Engineer: What surface does the binder cover on this target, a 2Fe-2S iron-sulfur cluster binding domain-containing protein from a Bdellovibrionales bacterium?

Analyst: Mostly loops, including a cysteine-rich one and the chain's tail, along with a short helix and neighbouring strand residues. Every structure and outcome here is computed, not measured.

Engineer: The target sequence is: MRDKVWVGEATGEKQDCETLTAVINGEKTSIPYDGKSSVLEAFISKGVDAPYSCQSGSCMACLGKVTQGKVYMDELYILSEDNVKAGECLTCQSFPAAKEVVINYDEV

The starting nanobody is: QVQLQESGGGLVQAGGSLRLSCAASGNTSSINIYGWYRQAPGKEREFVAAISRRGTTYYADSVKGRFTISRDNAKNTVYLQMNSLKPEDTAVYYCASLHEMYWGQGTQVTVSS

Computed backbone of the complex, before any changes:
């Protein structure tokens, strides 16, 4: 059984996400989260102009930094453990796991 | 708009080194992450390395320990130092801005056995 890769705040219990927020070029956009979508899929579904390309974890186009809450990925993909320690995730492969999750695309 | 121009490609023997450069011009202040990708004939374009404005680096497993990415923010230029080159590194190398996905024209790197 492979463990998940957790990214973001170490404190707090895993919780169902209610609000997912993107910070892109200094602009915050919050959307309700009520599914099992990846962070990227959730943003795209609500019209947030979040960056991506491959959607497979094999490029860096969807890279973001978790600045509030936490997410998980099934594996590291092309990230190092140090990248994850700094709060970085591939949003196309990430799932939110706190009531409020903020992804900052400017702070990576 | 941003324009990206690669240079420094060429023919080199296996075990050799090359240094690629990517000069960025235009509205470069909004670009946080620059990256290098490569595409060999008949293959999909693949990620090689990236560097953020803050200096954080990212590498594909296939190039770790052999390639080093760096940037000079004053010159708006990104570099890829490629050491211990192998024939499988042969490809057209592209510079890109990651989130925006602007691409350069590419520079050919050919590694002979």
């Amino acid at each position: 059984m492979r463990d998940k890769v957790w990214v973001g705040e170490a404190t707090g219990e895993k919780q169902d996400c209610e609000t997912l927020t993107a910070v892109i070029n200094g602009e915050k956009t919050s959307i309700p989260y009520d599914g099992k979508s990846s962070v990227l899929e959730a943003f795209i579904s609500k019209g947030v102009d979040a960056p991506y390309s491959c959607q497979s974890g094999s490029c860096m186009a969807c890279l973001g930094k978790v600045t509030q809450g936490k997410v998980y990925m099934d594996e590291l993909y092309i990230l190092s453990e140090d990248n994850v320690k700094a709060g970085e995730c591939l949003t196309c492969q990430s799932f939110p796991a706190a009531k409020e999750v903020v992804i900052n695309y400017d702070e990576v | 708009q941003v324009q990206l121009q690669e240079s420094g490609g060429g023919l080199v023997q296996a075990g050799g080194s090359l240094r690629l450069s990517c000069a960025a011009s235009g509205n470069t202040s909004s670009i946080n992450i620059y990256g290098w990708y490569r595409q060999a004939p008949g293959k999909e374009r693949e990620f090689v390395a990236a560097i953020s404005r803050r200096g954080t680096t990212y590498y594909a497993d296939s190039v770790k320990g052999r390639f080093t990415i760096s940037r000079d923010n004053a010159k708006n230029t990104v570099y890829l130092q490629m050491n211990s080159l192998k024939p499988e590194d042969t490809a057209v190398y592209y510079c890109a801005s990651l989130h925006e996905m602007y691409w350069g024209q590419g520079t050919q790197v050919t590694v002979s056995s």

Numbering runs sequentially along each chain, with no antibody scheme. The first design puts lysine in place of the binder's Leu98, a CDR3 residue resting on the target's Met60. What does that do to the predicted strength of the complex?

Analyst: It weakens it, and no reliable binding arrangement emerges. A charged side chain is probably a poor partner for the nonpolar methionine. The starting design remains our baseline, the best so far.

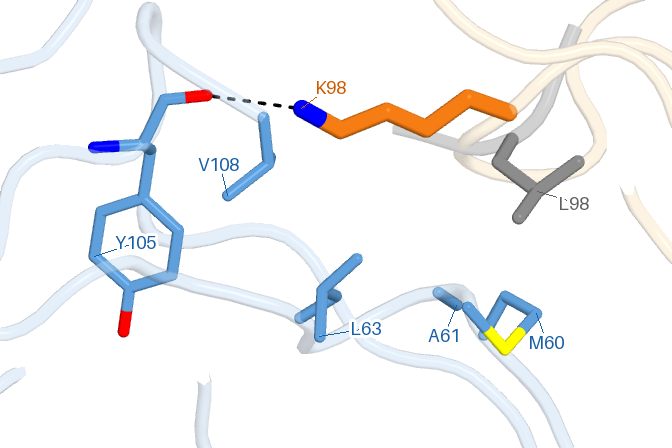
Lysine in place of Leu98 near the target's Met60, with the old side chain gray, the new one orange and target residues blue. The close-ups each come from a single predicted structure, whose polar contacts are dashed; some don't hold up in repeat predictions, and the text doesn't count them.

Engineer: Next comes leucine in place of Ser52, which grazes the target's Val108, and tyrosine in place of His99, which contacts its Pro51 and Tyr105 and hydrogen-bonds to its Leu63 backbone. Does this bind about as well as the baseline?

Analyst: No, it is predicted to bind far worse and finds no dependable placement. Both side chains grow, so crowding is plausible, but neither can be singled out.

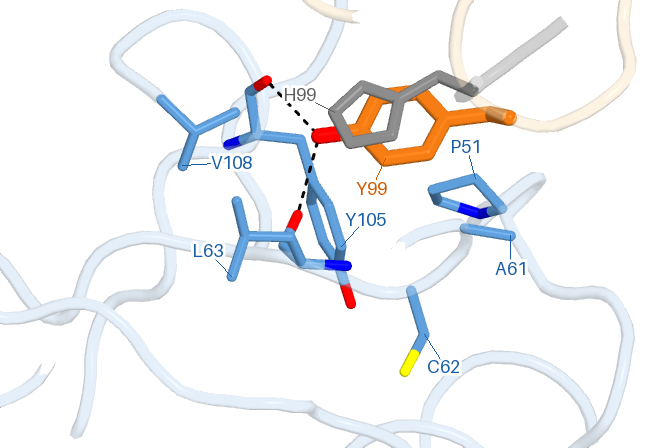
Tyrosine in place of His99, with the target's Pro51, Leu63 and Tyr105.

Engineer: Consider asparagine in place of Tyr58 in CDR2. The tyrosine lies against the target's Met60, Leu63, Leu79, Asn83 and Glu88, hydrogen-bonding to the last. Is the effect on predicted affinity enhancing, neutral or detrimental?

Analyst: Enhancing, so this becomes the baseline. Asn58 still touches Met60 and hydrogen-bonds to the target's Asn83 and Ile78 backbone. Elsewhere, the binder's Ile33 reaches Leu63 and its Ala50 reaches Met60. A compact polar residue may let the surfaces settle together better.

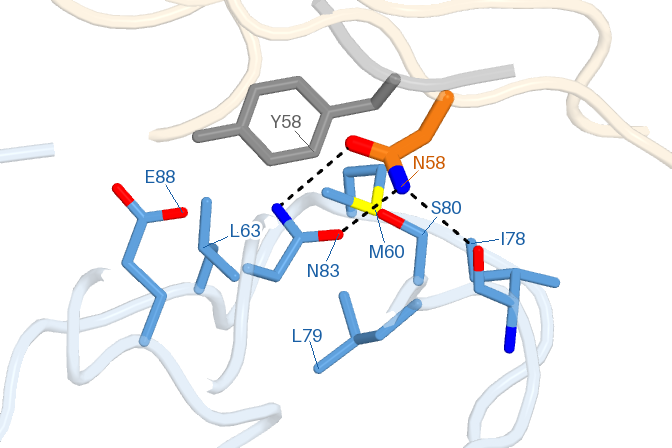
Asparagine in place of Tyr58, with the target's Met60, Ile78, Asn83 and Glu88.

Engineer: In CDR1, Asn32 now sits against the target's Asp106 and Val108. How does leucine in place of Asn32 change the modelled complex?

Analyst: It weakens it greatly, leaving the binder's position uncertain. In this background the polar amide may suit the acidic tail better, though there is no reliable structure to check that against.

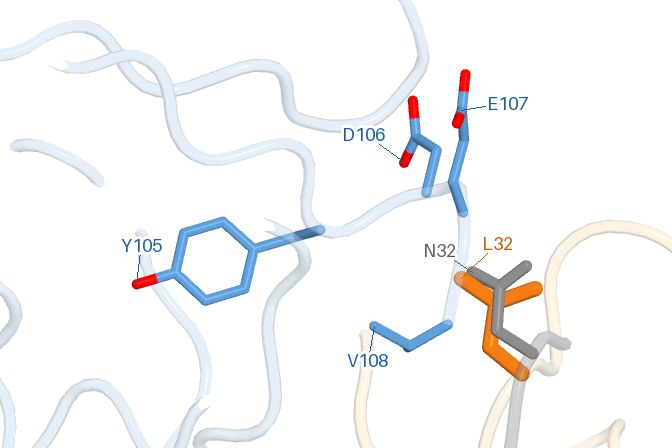
Leucine in place of Asn32, beside the target's Asp106 and Val108.

Engineer: Take leucine in place of Asn32 again, with isoleucine in place of Thr56, which brushes the target's Asn83, and arginine in place of His99, still by Pro51, Leu63 and Tyr105. I claim this and the baseline bind about equally. True or false?

Analyst: False; the variant is predicted to bind worse. Leu32 keeps Val108 but loses Asp106, Ile56 makes only glancing contacts, and Arg99 hydrogen-bonds to the target backbone at Ala61, Leu63 and Tyr105. The binder's Phe47 loses Met60. These mixed changes don't identify a cause.

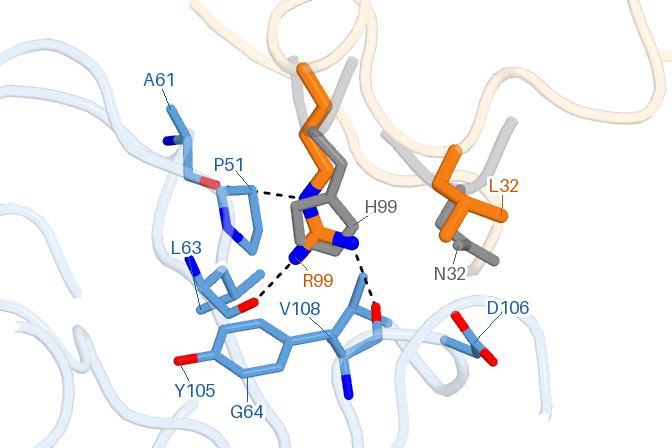
Arginine in place of His99 and leucine in place of Asn32, with the target's Ala61, Leu63, Tyr105 and Val108.

Engineer: Another design has valine in place of Ile33, tryptophan in place of Asn58 and phenylalanine in place of Leu98. Ile33 touches the target's Leu63 and Val108, Asn58 bonds to its Ile78 and Asn83, and Leu98 meets its Met60. How would you classify the effect?

Analyst: Strongly detrimental in the prediction, with no convincing docked structure. Adding large rings around Met60 could overfill that area, but the swaps aren't separated.

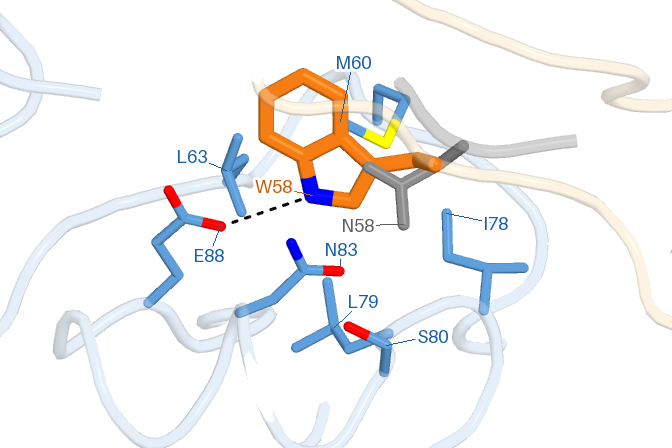
Tryptophan in place of Asn58, with the target's Met60, Ile78 and Asn83.

Engineer: What does aspartate in place of Ile33, by the target's Leu63 and Val108, do to predicted binding?

Analyst: It weakens it sharply, and the binder has no clear resting place. A carboxylate among those nonpolar side chains would probably give up water with little in return.

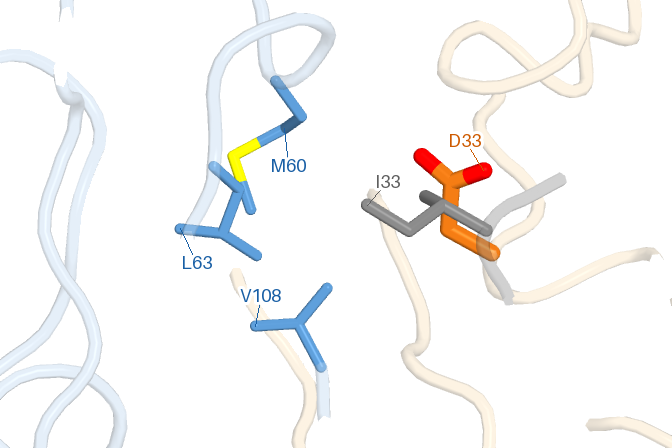
Aspartate in place of Ile33, with the target's Met60, Leu63 and Val108.

Engineer: Now take lysine in place of Arg54, tryptophan in place of His99 and asparagine in place of Met101. Arg54 forms a salt bridge with the target's Glu88, His99 bonds to its Leu63 backbone, and Met101 touches its Ser53. Is binding about equal to the baseline's?

Analyst: No, it is expected to be far worse. The binder shifts: Lys54 lies against the target's Glu107 and Val108, near the like-charged Lys65, while Trp99 bonds to the Ala61 backbone instead. Asn101 makes no lasting contact, and the binder's Ile33 loses Leu63 and Val108. The bulky tryptophan might drive the shift, but it isn't isolated.

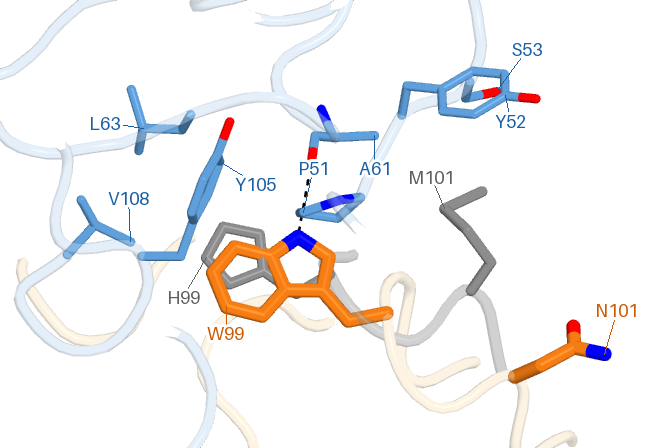
Tryptophan in place of His99 and asparagine in place of Met101, with the target's Pro51, Ser53 and Tyr105.

Engineer: What about isoleucine in place of Thr56 alone, where threonine only skims the target's Asn83? Enhancing, neutral or detrimental?

Analyst: Enhancing, by the prediction, and it joins the baseline. Ile56 lies against Asp82 and Asn83 in the target's helix. Although both are polar, the longer side chain can probably cover their carbon portions.

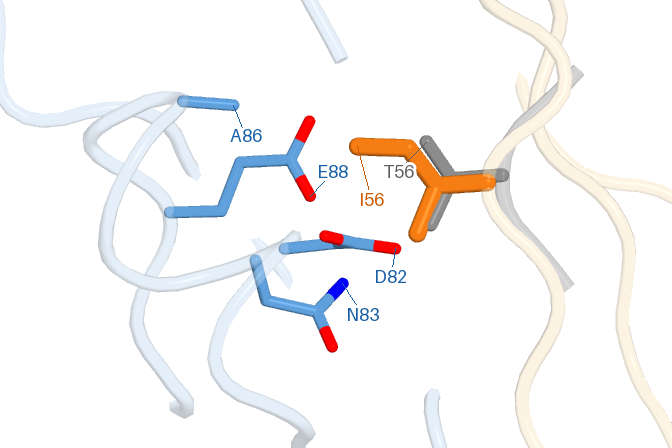
Isoleucine in place of Thr56, beside the target's Asp82 and Asn83.

Engineer: Next are glycine in place of Ile33, valine in place of Thr57 and arginine in place of His99. Ile33 contacts the target's Leu63 and Val108, Thr57 has no steady partner, and His99 meets Pro51, Leu63 and Tyr105. What happens to the computed strength?

Analyst: It rises, and all three carry forward. Gly33 makes no consistent contact, and Val57 just reaches the target's Ser80. Arg99 touches Pro51 and bonds to the backbone of Ala61, Leu63 and Tyr105. The binder's Glu100 gains a hydrogen bond to the target's Ser53 and contact with Ala61. Glycine may make room for CDR3 to settle, but the credit belongs to the set.

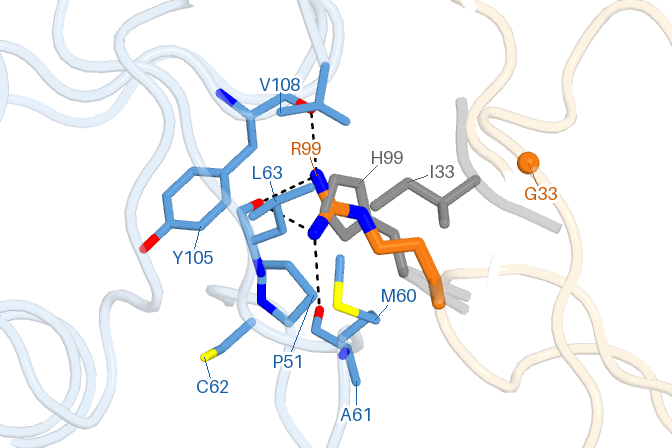
Arginine in place of His99 and glycine in place of Ile33, with the target's Pro51, Ala61, Leu63 and Tyr105.

Engineer: Suppose we restore threonine in place of Ile56, which covers the target's Asp82 and Asn83. True or false: binding stays about the same?

Analyst: False; predicted binding is far worse. Threonine only brushes Asn83 and Glu88, suggesting that covering the helix matters in this background too.

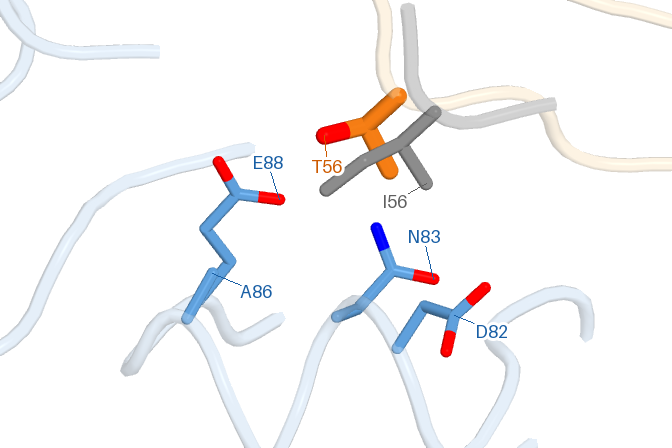
Threonine in place of Ile56, with the target's Asp82, Asn83 and Glu88.

Engineer: How would you classify glutamine in place of Arg99, which bonds to the target backbone at Ala61, Leu63 and Tyr105?

Analyst: Detrimental to predicted affinity. Gln99 keeps the Tyr105 bond and contact with Pro51, but loses the bonds to Ala61 and Leu63. Arginine's longer reach and broad array of donors probably span these backbone oxygens better.

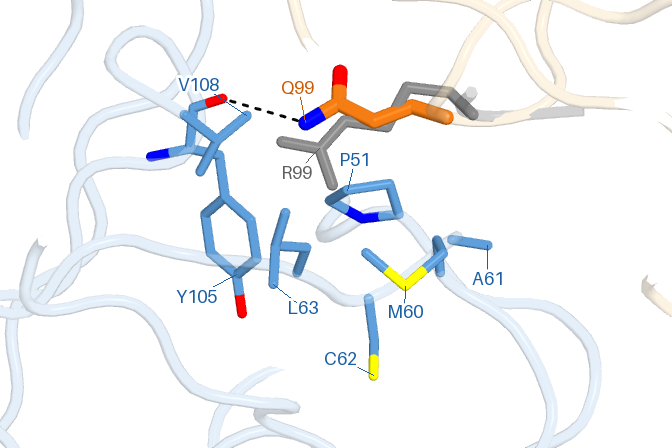
Glutamine in place of Arg99, with the target's Pro51, Ala61, Leu63 and Tyr105.

Engineer: Consider asparagine in place of Arg53, tryptophan in place of Val57 and serine in place of Arg99. The binder's Arg53 grazes the target's Asp106 and Val108, Val57 grazes its Ser80, and Arg99 makes those backbone bonds. What does this do to the complex?

Analyst: It is predicted to weaken it greatly, with no trustworthy arrangement. Serine is probably too short to replace arginine's bonds, though the other swaps may contribute.

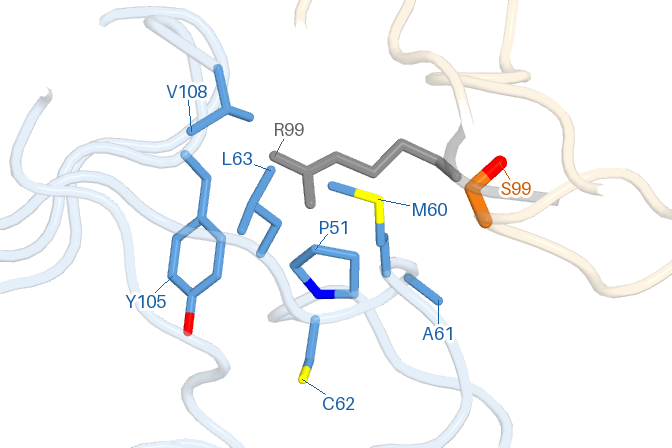
Serine in place of Arg99, with the target's Ala61, Leu63 and Tyr105.

Engineer: Valine in place of Ile56 removes one carbon from the side chain on the target's Asp82 and Asn83. Do the two versions bind about equally?

Analyst: No, the valine version is modelled as far worse. It keeps Asn83 but loses Asp82. Since threonine also falls short, reach seems to matter beyond simply being nonpolar.

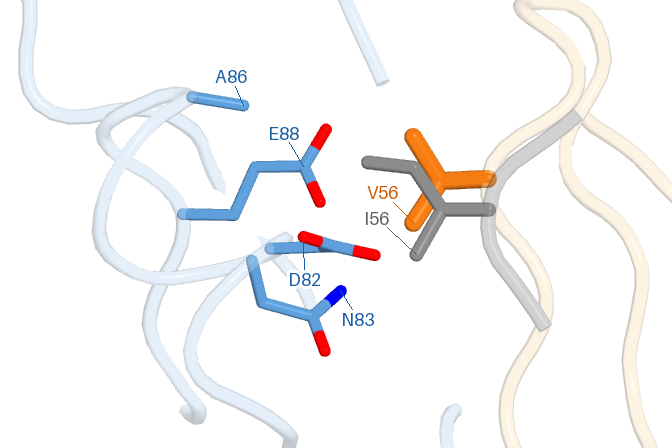
Valine in place of Ile56, beside the target's Asp82 and Asn83.

Engineer: And glutamate in place of Arg99, against the target's Pro51 and nearby backbone: enhancing, neutral or detrimental?

Analyst: Heavily detrimental in the prediction, with no settled binding position. Glutamate cannot donate hydrogen bonds to backbone oxygens and would likely be repelled by them.

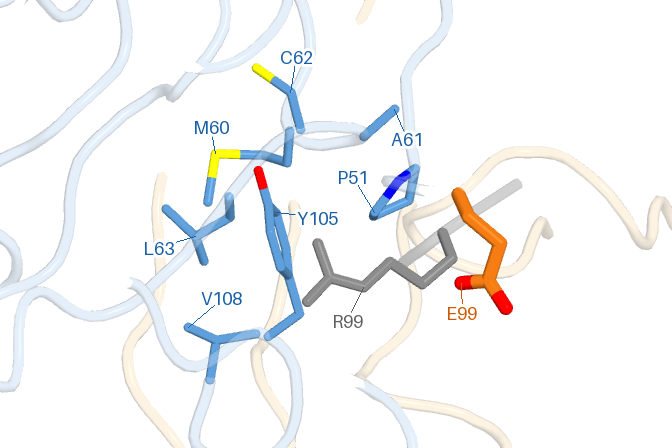
Glutamate in place of Arg99, with the target's Pro51, Ala61, Leu63 and Tyr105.

Engineer: Now pair leucine in place of Asn32 with lysine in place of Arg54. Both old residues touch the target's Val108, and Arg54 here also contacts Glu107 and bonds to its backbone. What does the pair do to predicted strength?

Analyst: It strengthens it, giving a new baseline. Both keep Val108. Lys54 retains the Glu107 backbone bond and adds a salt bridge to the target's Glu88, which may outweigh its closeness to the positive Lys65. Neither swap is isolated here, and both appear in earlier losing designs, so context seems important.

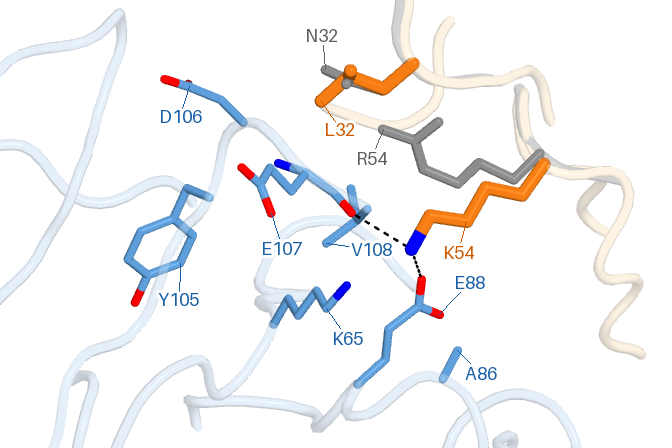
Lysine in place of Arg54 and leucine in place of Asn32, with the target's Lys65, Glu88, Glu107 and Val108.

Engineer: Take glycine in place of Lys54, methionine in place of Leu98 and threonine in place of Glu100. Lys54 links the target's Glu88 and tail, Leu98 rests on its Met60, and Glu100 engages its Ser53 and Ala61. Does this match the baseline?

Analyst: No, it is expected to bind far worse. Met98 still meets Met60, but Gly54 merely skims Val108 and Thr100 has no stable partner. New contacts from the binder's Tyr37 to Cys59 and its Met101 to Ala61 apparently cannot offset the lost polar links.

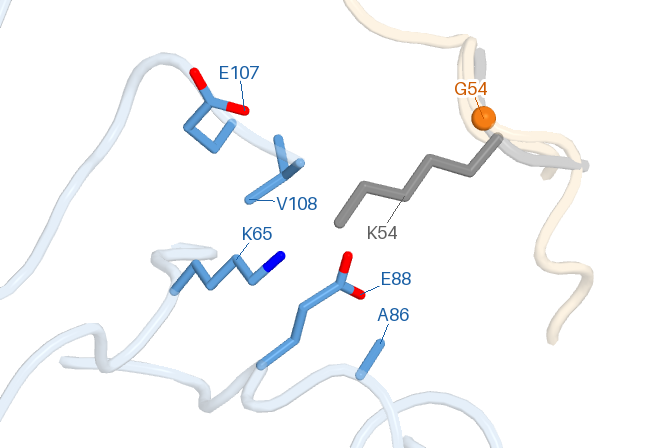
Glycine in place of Lys54, with the target's Glu88, Glu107 and Val108.

Engineer: Which design is best overall?

Analyst: The standing baseline, which carries Leu32, Gly33, Lys54, Ile56, Val57, Asn58 and Arg99. It is predicted to bind far better than the start, with a confidently modelled interface.

Its sequence is: QVQLQESGGGLVQAGGSLRLSCAASGNTSSILGYGWYRQAPGKEREFVAAISRKGIVNYADSVKGRFTISRDNAKNTVYLQMNSLKPEDTAVYYCASLREMYWGQGTQVTVSS

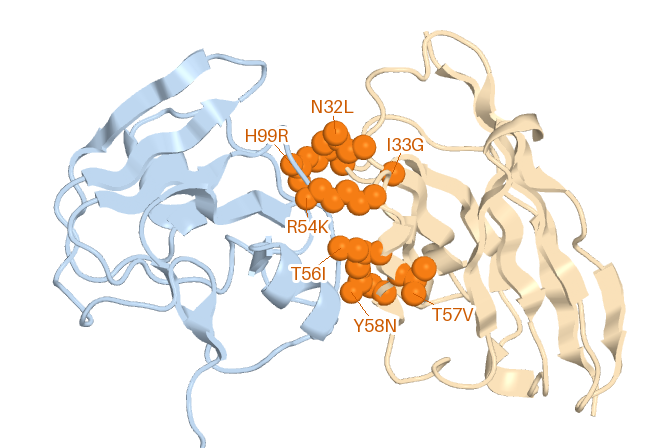
The whole final complex, with the target pale blue, the binder pale orange and side chains that differ from the start as orange spheres.

Engineer: So what does this target want from a binder?

Analyst: The predictions favor nonpolar cover for the target's Met60, supplied by the binder's Leu98 and framework Phe47, which also meets Cys59 and Ile78. Around that, they favor a compact hydrogen-bonding asparagine at binder position 58, an isoleucine at 56 long enough to reach the target's Asp82, and an arginine at 99 to engage the backbone of Ala61, Leu63 and Tyr105.

With less certainty, because these are judged only in combination, they favor lysine at 54 between the target's Glu88 and tail, glutamate at 100 facing its Ser53, leucine at 32 and glycine at 33. They disfavor lysine at 98, aspartate at 33, shorter side chains at 56, and glutamine or glutamate at 99. Designs adding large aromatic rings also fare poorly, though always alongside other swaps. Leucine at 32 is unfavorable alone in an earlier background, so each choice needs judging with its neighbours.